Designing a nanobody against a bacterial ChrR-like cupin domain

The site on this bacterial ChrR-like cupin domain mixes greasy side chains, charged groups and exposed backbone across strands and loops. A binder must displace water from all of them without stranding a polar group or crowding the surface.

Target sequence: MNLTDGYVAAAVENAPVKELFPGIRLRSLWTGDNGAKAHVLEMDPGTSWEGLDVHEPGPEEVFVVSGTFNDGARDYPAGTFIHAPAGSSHIPQTTTGCTLFVFYPEG

Starting nanobody: QVQLQESGGGLVEAGGSLRLSCLGSGLISSFDAIGWFRQAPGKEREFVASINRRGTYINYADSVKGRFTISRDNAKNTVYLQMSSLKPEDTAVYYCAGANRFRPNVWGQGTQVTVSS

Computed backbone of the complex, before any changes:
Amino acid sequence: MNLTDGYVAAAVENAPVKELFPGIRLRSLWTGDNGAKAHVLEMDPGTSWEGLDVHEPGPEEVFVVSGTFNDGARDYPAGTFIHAPAGSSHIPQTTTGCTLFVFYPEG
Amino acid sequence: QVQLQESGGGLVEAGGSLRLSCLGSGLISSFDAIGWFRQAPGKEREFVASINRRGTYINYADSVKGRFTISRDNAKNTVYLQMSSLKPEDTAVYYCAGANRFRPNVWGQGTQVTVSS
């Protein structure tokens, strides 16, 4: 019996990493056959996106794993889920540092 | 690749109006969104307004809501910021920025807006 056939598991500490801005890292956990993506975004304390972070082609689903995330307008503590509609944008930033799980169902 | 150039800045009295333009060297529709930012002397650059490619999501900073309007004219390859009811606090260099996901924004050189009291 192959109950977990097709499972993909990725530990964050082993995931490929790209530094998007100084102190802000994107870790790639999984890309699905349909182009969906699962990432972890790590932001060091006192960091901010340099400009707009826009959500295209589709929406972005965010869960705040640790710390406090600010979207340019309001704070979201750990344990918060955020749905960002396709076409929307924000300015990710953090005073405390934060870690986010980010899912892009449409890539 | 696509470069952005602002224009339309100048000196204006409080309560006045000004329209800024952001023109692309290539199609601005290549950006998923265009935003306006501003930076006053000694301060951090701050968000002013944004518009996505389709025009379905428009955002404003609280400090400019009701006074500023962002719009786009694809035939002229230009994004505009119509500013009205200007205040001395609006004095800054205004920058437009083109955004695509996971890439650094492309920034214009800026245009100075000075609002006298």
């Amino acid at each position: 019996m192959n109950l977990t056939d097709g499972y993909v598991a990725a530990a964050v500490e082993n995931a490929p990493v790209k530094e998007l801005f100084p102190g802000i890292r994107l870790r790639s956990l999984w890309t699905g056959d349909n182009g969906a993506k699962a990432h972890v975004l790590e932001m060091d304390p006192g960091t901010s996106w340099e400009g707009l972070d826009v959500h295209e082609p589709g929406p972005e689903e965010v869960f705040v794993v640790s710390g406090t995330f600010n979207d340019g307008a309001r704070d979201y503590p750990a344990g918060t889920f955020i749905h960002a509609p396709a076409g929307s944008s924000h300015i990710p930033q953090t005073t405390t540092g934060c870690t986010l799980f980010v899912f892009y169902p449409e890539g | 690749q696509v470069q952005l150039q602002e224009s339309g800045g100048g000196l204006v009295e409080a309560g006045g109006s000004l329209r800024l333009s952001c023109l692309g060297s290539g199609l601005i529709s290549s950006f998923d969104a265009i935003g306006w930012f501003r930076q006053a002397p000694g301060k951090e650059r701050e968000f002013v307004a944004s518009i996505n490619r389709r025009g379905t999501y428009i955002n404003y900073a609280d400090s400019v809501k009701g006074r500023f309007t962002i719009s786009r004219d694809n035939a002229k390859n230009t994004v505009y910021l119509q500013m009205s009811s200007l205040k001395p606090e609006d004095t800054a260099v205004y920058y437009c920025a083109g955004a695509n996901r996971f890439r650094p924004n492309v920034w214009g050189q800026g245009t100075q807006v000075t609002v006298s009291s």

All structures here are models, and the effects on binding are predictions drawn from them, not measurements. Numbering runs sequentially along each chain rather than following an antibody scheme. Edited residues belong to the binder, and target residues are marked as such. Each mutant is made from, and compared with, the best design so far, called the incumbent.

1. Problem: N52 in CDR2 rests against target G87. What does N52K do? Solution: The mutant ranks far worse, and the model cannot place it reliably. A long, charged lysine probably fits poorly where a compact amide lies close to the target backbone.

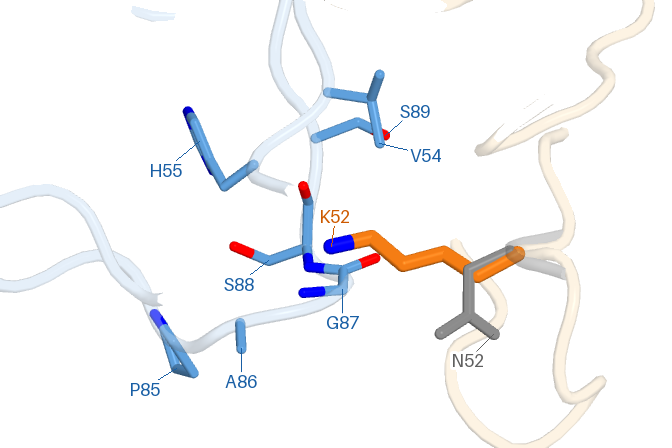
N52K overlaid on the incumbent's pose near target A86, G87 and S88, with the old side chain gray, the new one orange and target residues blue. These views use one predicted model apiece and draw its polar contacts as dashes; the text goes by what most predictions agree on, which may be fewer bonds.

2. Problem: R54 in CDR2 forms a salt bridge with target E56. How does R54Q fare? Solution: It ranks about the same, so the incumbent stays. Q54 makes no lasting contact, which suggests that this particular salt bridge adds little.

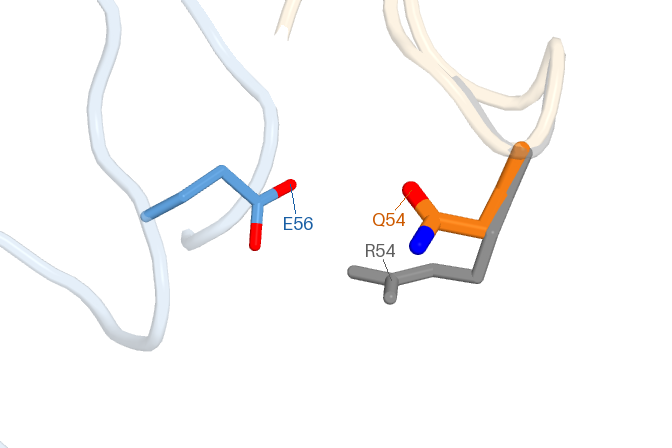
R54Q beside target E56.

3. Problem: Y57 in CDR2 covers target P85 through S88. In CDR3, R101 hydrogen-bonds to the backbone of target E56 and G107, while F102 lies against target L26, H39 and Y104. What follows from Y57H, R101L and F102D? Solution: They are predicted to impair binding severely, and no dependable pose emerges. Leucine's side chain cannot hydrogen-bond, and aspartate brings charge to a largely nonpolar patch, but no edit can be blamed alone.

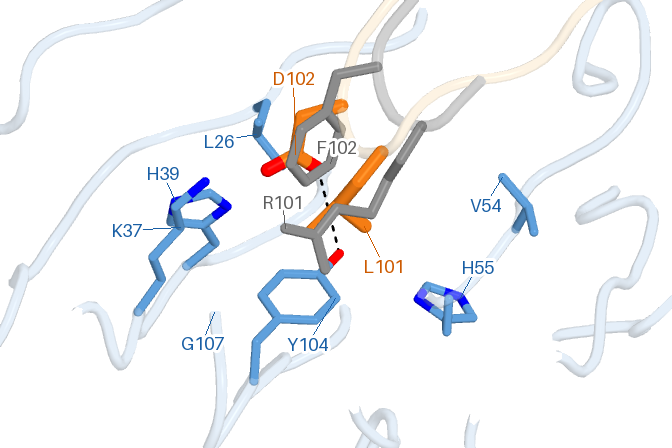
R101L and F102D near target L26, H39, Y104 and G107.

4. Problem: R54 still pairs with target E56. What about the short, branched side chain of R54T? Solution: The change is computed to be roughly neutral and is not kept. T54 has no stable partner, while binder R101 adds contacts with target H55, E56 and G58. Two neutral replacements now suggest that this arginine is dispensable.

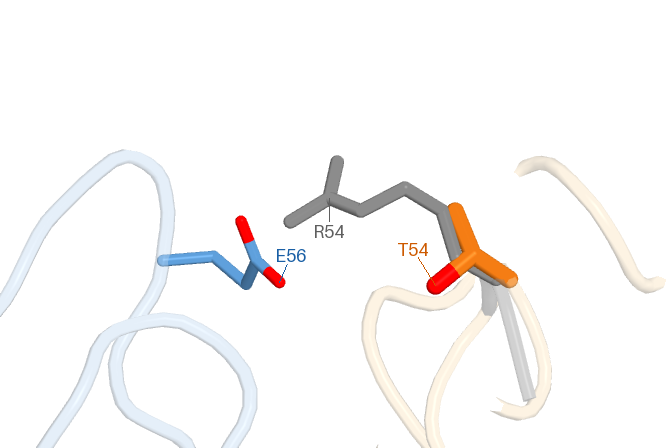
R54T beside target E56.

5. Problem: R101 bonds to target backbone and leans on target Y104, but sits near the like charge of target K37. What does R101M do? Solution: It ranks worse. Methionine keeps the Y104 contact but loses the hydrogen bonds to target E56 and G107. Those polar links probably outweigh any relief from charge repulsion.

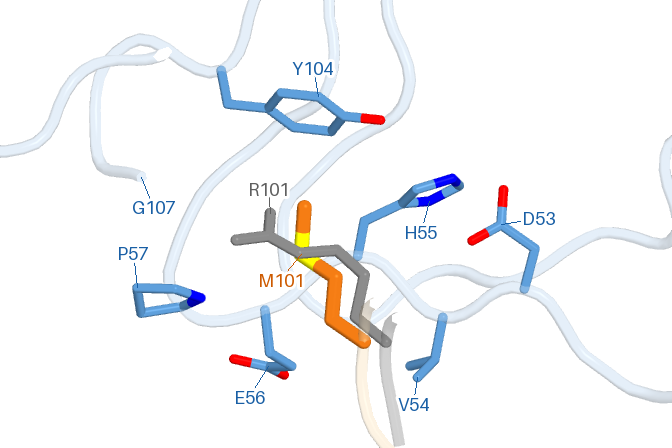
R101M near target E56, Y104 and G107.

6. Problem: D32 in CDR1 presses against target V54 and E56. How does D32G compare? Solution: It is predicted to improve binding and becomes the incumbent. G32 only grazes those residues, but binder R53 takes over the E56 salt bridge from R54, binder A99 reaches target V54, and R101 meets target H55 and is no longer close to target K37. Removing a carboxylate beside E56 probably relieves both repulsion and crowding.

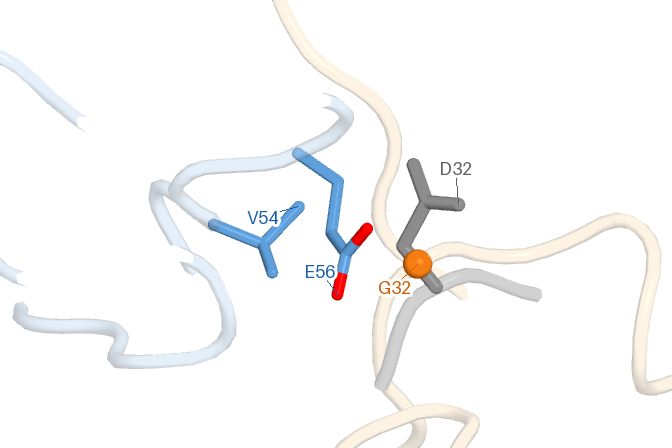
D32G near target V54 and E56.

7. Problem: Y57 now lies on target G87 and S88, and N59 in CDR2 brushes target S89. F102 contacts target L26, K37, H39 and Y104, and its backbone bonds to target K18. What comes of Y57E, N59E and F102L? Solution: The set is computed to be unfavorable. E57 keeps its neighbors, E59 has no steady partner, and L102 retains only L26 and Y104. Binder S50 loses target L52, and binder N52 loses a hydrogen bond to target G87. The added acids may unsettle CDR2, though their effect is not isolated.

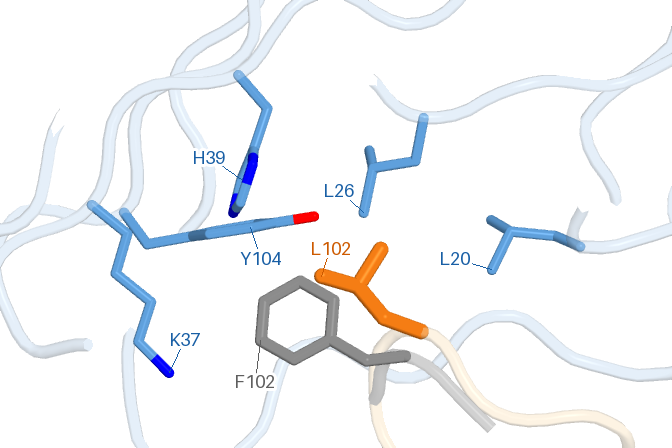
F102L near target L26, K37, H39 and Y104.

8. Problem: N52 bonds to the backbone of target G87, Y57 covers target G87 and S88, and R101 bonds to the backbone of target E56, G58 and G107. How do N52T, Y57K and R101L fare? Solution: This mutant ranks far worse, with no trustworthy placement. Disturbing backbone recognition in two loops at once is a plausible cause.

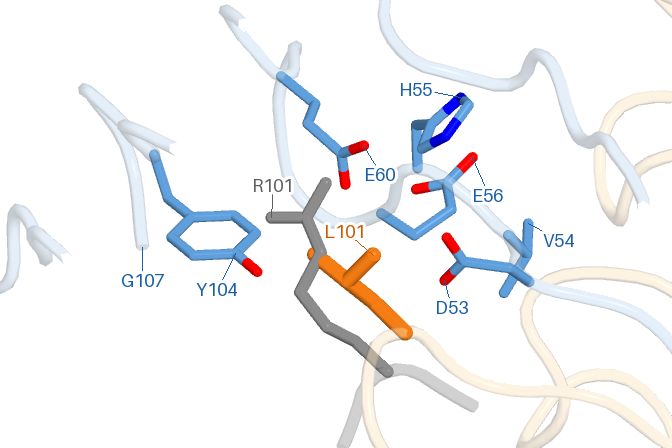
R101L overlaid on the incumbent's pose near target H55, E56, Y104 and G107.

9. Problem: A33 in CDR1 touches target V54, and A99 in CDR3 touches target L52 and V54. Y57 and F102 lie on target G87 and Y104, among others. What do A33P, Y57F, A99N and F102L do? Solution: Together they are computed to be strongly unfavorable, leaving the pose uncertain. Proline may distort CDR1 and asparagine may bury an unsatisfied amide, but four edits obscure the cause.

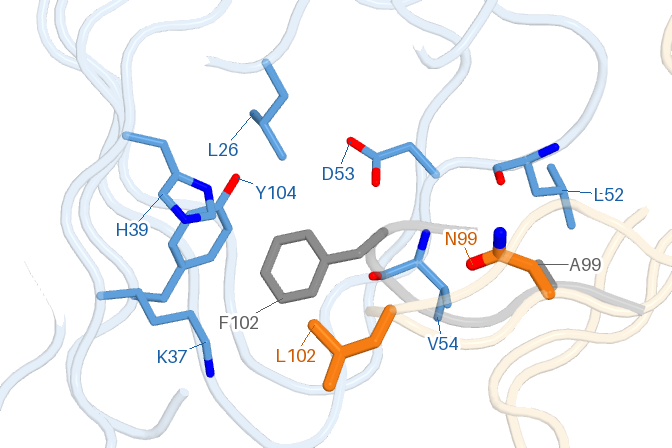
F102L and A99N overlaid on the incumbent's pose near target L26, L52, V54 and Y104.

10. Problem: I34 in CDR1 skims target L52, and N100 in CDR3 skims target V54. R101 has its backbone partners and rests on target H55 and Y104. What about I34T, N100T and R101Q? Solution: The ranking hardly moves, and the incumbent stands. Both threonines stay marginal, Q101 keeps only Y104, and binder F102 loses its bond to target K18. The contacts do not explain why these losses cost so little.

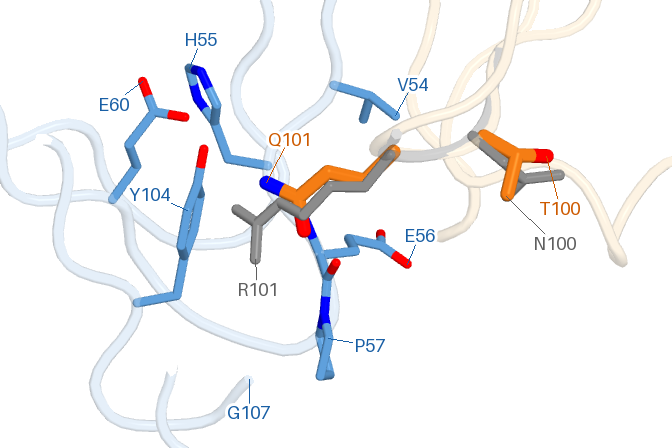
R101Q and N100T near target V54, H55, E56 and Y104.

11. Problem: In CDR1, G32 grazes target V54 and E56, while I34 and G35 graze target L52. R53 in CDR2 pairs with target E56. What follows from G32Y, I34L, G35L and R53N? Solution: Binding is predicted to be badly impaired, and the model settles on no clear pose. Bulk in place of two glycines may crowd the interface, and asparagine cannot keep the salt bridge.

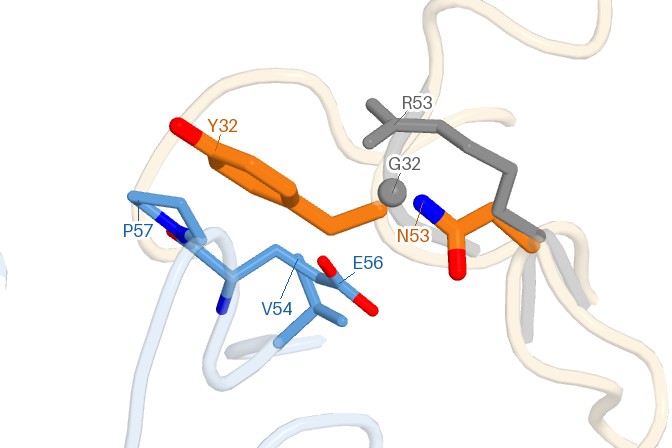
G32Y and R53N overlaid on the incumbent's pose near target V54, E56 and P57.

12. Problem: S50 in CDR2 sits against target L52, Y57 against target G87 and S88, and R101 along the backbone around target E56. How do S50D, Y57D and R101L compare? Solution: They rank far worse and yield no reliable complex. Burying an acid against leucine is probably costly, though the other edits may contribute.

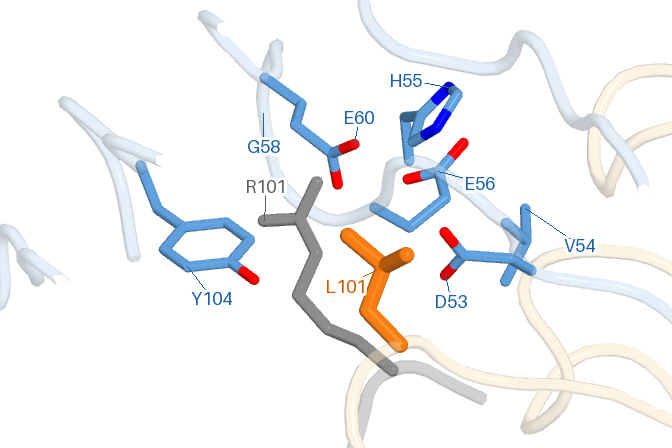
R101L overlaid on the incumbent's pose near target H55, E56, G58 and Y104.

13. Problem: A33 rests on target V54, flanked by G32, which brushes target V54 and E56, and I34, which brushes target L52. What do G32D, A33L and I34V do? Solution: The combination is computed to be very unfavorable, and its placement is unresolved. It restores the acid whose removal helped earlier, and leucine may be too large for the space over V54.

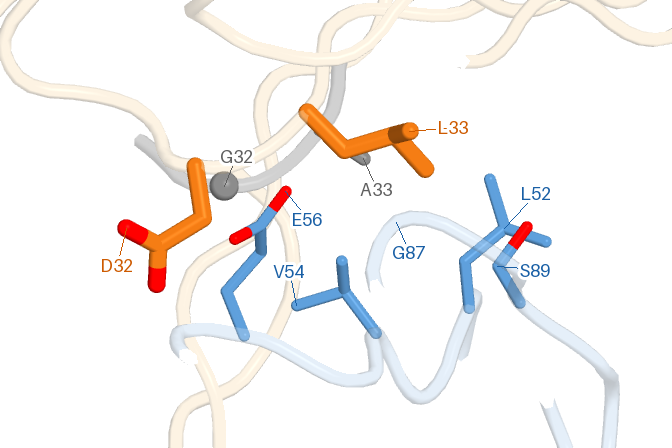
A33L and G32D overlaid on the incumbent's pose near target L52, V54 and E56.

14. Problem: I34 lies at the edge of target L52. R101 bonds to the backbone of target E56, G58 and G107, and F102 contacts target L26, K37, H39 and Y104. What comes of I34V, R101T and F102L? Solution: The mutant ranks better, and all three edits carry forward. V34 stays peripheral. T101 bonds to the backbone of target V54 and E56 and keeps Y104. L102 nestles against target L26, W49 and Y104, and its backbone bonds to target D53. The smaller pair may seat CDR3 more closely. F102L also appears in poorer mutants, so it cannot claim the gain alone.

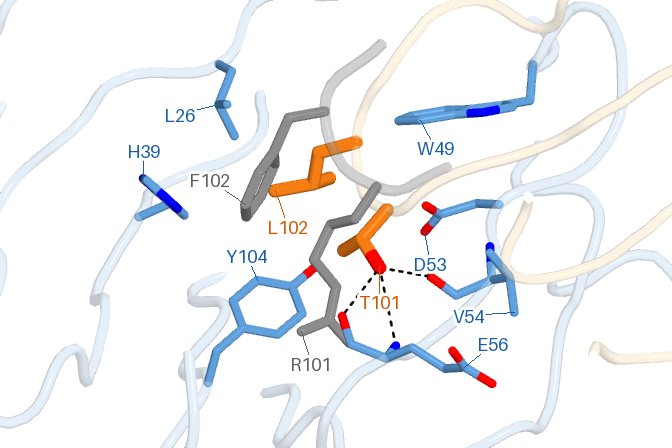
R101T and F102L near target L26, W49, D53, V54, E56 and Y104.

15. Problem: G35 skims target L52, S50 sits against it, and N100 skims target D53 and V54. How do G35K, S50K and N100T fare? Solution: They are predicted to impair binding greatly, with no convincing pose. Two lysines probably overfill the space around L52 and bury charge there.

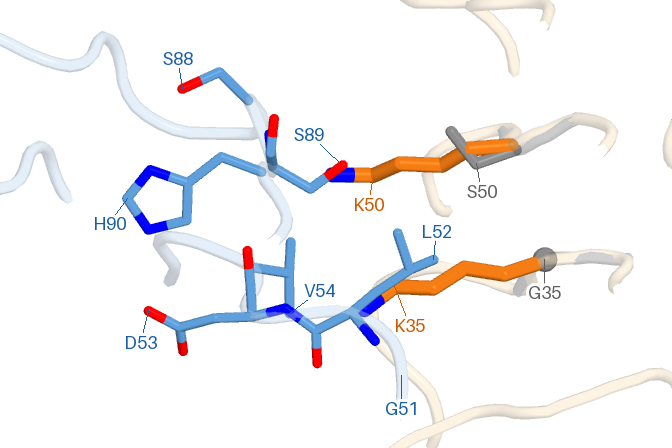
S50K and G35K overlaid on the incumbent's pose near target G51, L52 and D53.

16. Problem: F31 in CDR1 and R54 lack stable target contacts, N100 brushes target D53 and V54, and T101 bonds to the backbone of target V54 and E56. What about F31Y, R54K, N100G and T101Q? Solution: The set is computed to be favorable and becomes the incumbent. Y31 grazes target E56, and K54 remains unengaged. G100 forms a backbone-to-backbone hydrogen bond with V54, Q101 bonds to the E56 backbone and rests on target Y104, and the backbone of binder G32 gains a bond to E56. Glycine may let CDR3 approach more closely, but the credit cannot be divided.

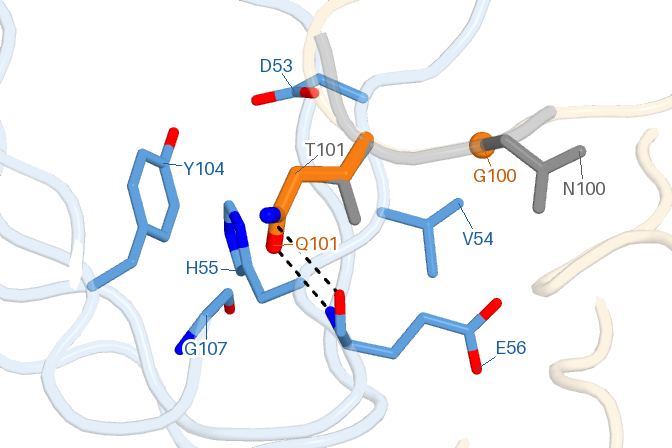
T101Q and N100G near target V54, E56 and Y104.

17. Problem: G32 now hydrogen-bonds through its backbone to target E56. What does G32Q do? Solution: It ranks worse, so glycine stays. Q32 loses that bond and finds no lasting partner. Since even an uncharged replacement does worse, glycine's small size or flexibility probably matters here.

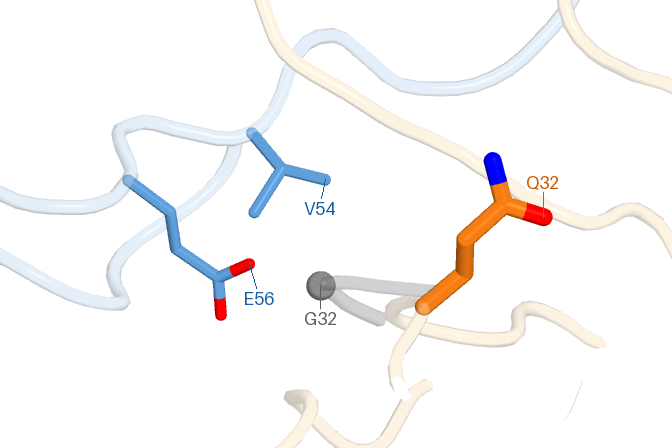
G32Q near target V54 and E56.

The best design overall is mutant 16, which ranks far better than the start and has a confidently modelled interface. It carries F31Y, D32G, I34V, R54K, N100G, R101Q and F102L.

Final nanobody: QVQLQESGGGLVEAGGSLRLSCLGSGLISSYGAVGWFRQAPGKEREFVASINRKGTYINYADSVKGRFTISRDNAKNTVYLQMSSLKPEDTAVYYCAGAGQLRPNVWGQGTQVTVSS

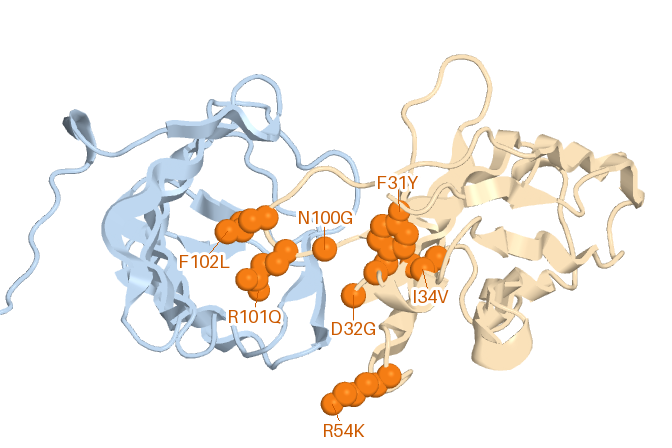
The final complex, with the target pale blue, the binder pale orange and side chains that differ from the start as orange spheres.

The predictions favor a close fit along target G51 through E56. Binder F37, F47 and W107, never varied, form a nonpolar framework face over target G51, L52 and I91, while binder N105 bonds to the L52 backbone. Small binder residues line this stretch: A33 and A99 against the target's aliphatic side chains, and G32 and G100 making backbone hydrogen bonds.

On the binder, the predictions also favor a polar side chain at 101 that can reach target backbone, and a hydrophobic one at 102 against target L26 and Y104. In CDR2, the best design keeps N52 and Y57 at target G87 and R53 paired with target E56, whereas binder position 54 tolerates several polar residues.

The models argue against replacing binder G32, lysine at binder 52, and a nonpolar side chain at binder 101. Less certainly, because the evidence comes from combined edits, they disfavor bulk or charge at binder 33, 35 and 50, and acids at binder 57 and 102.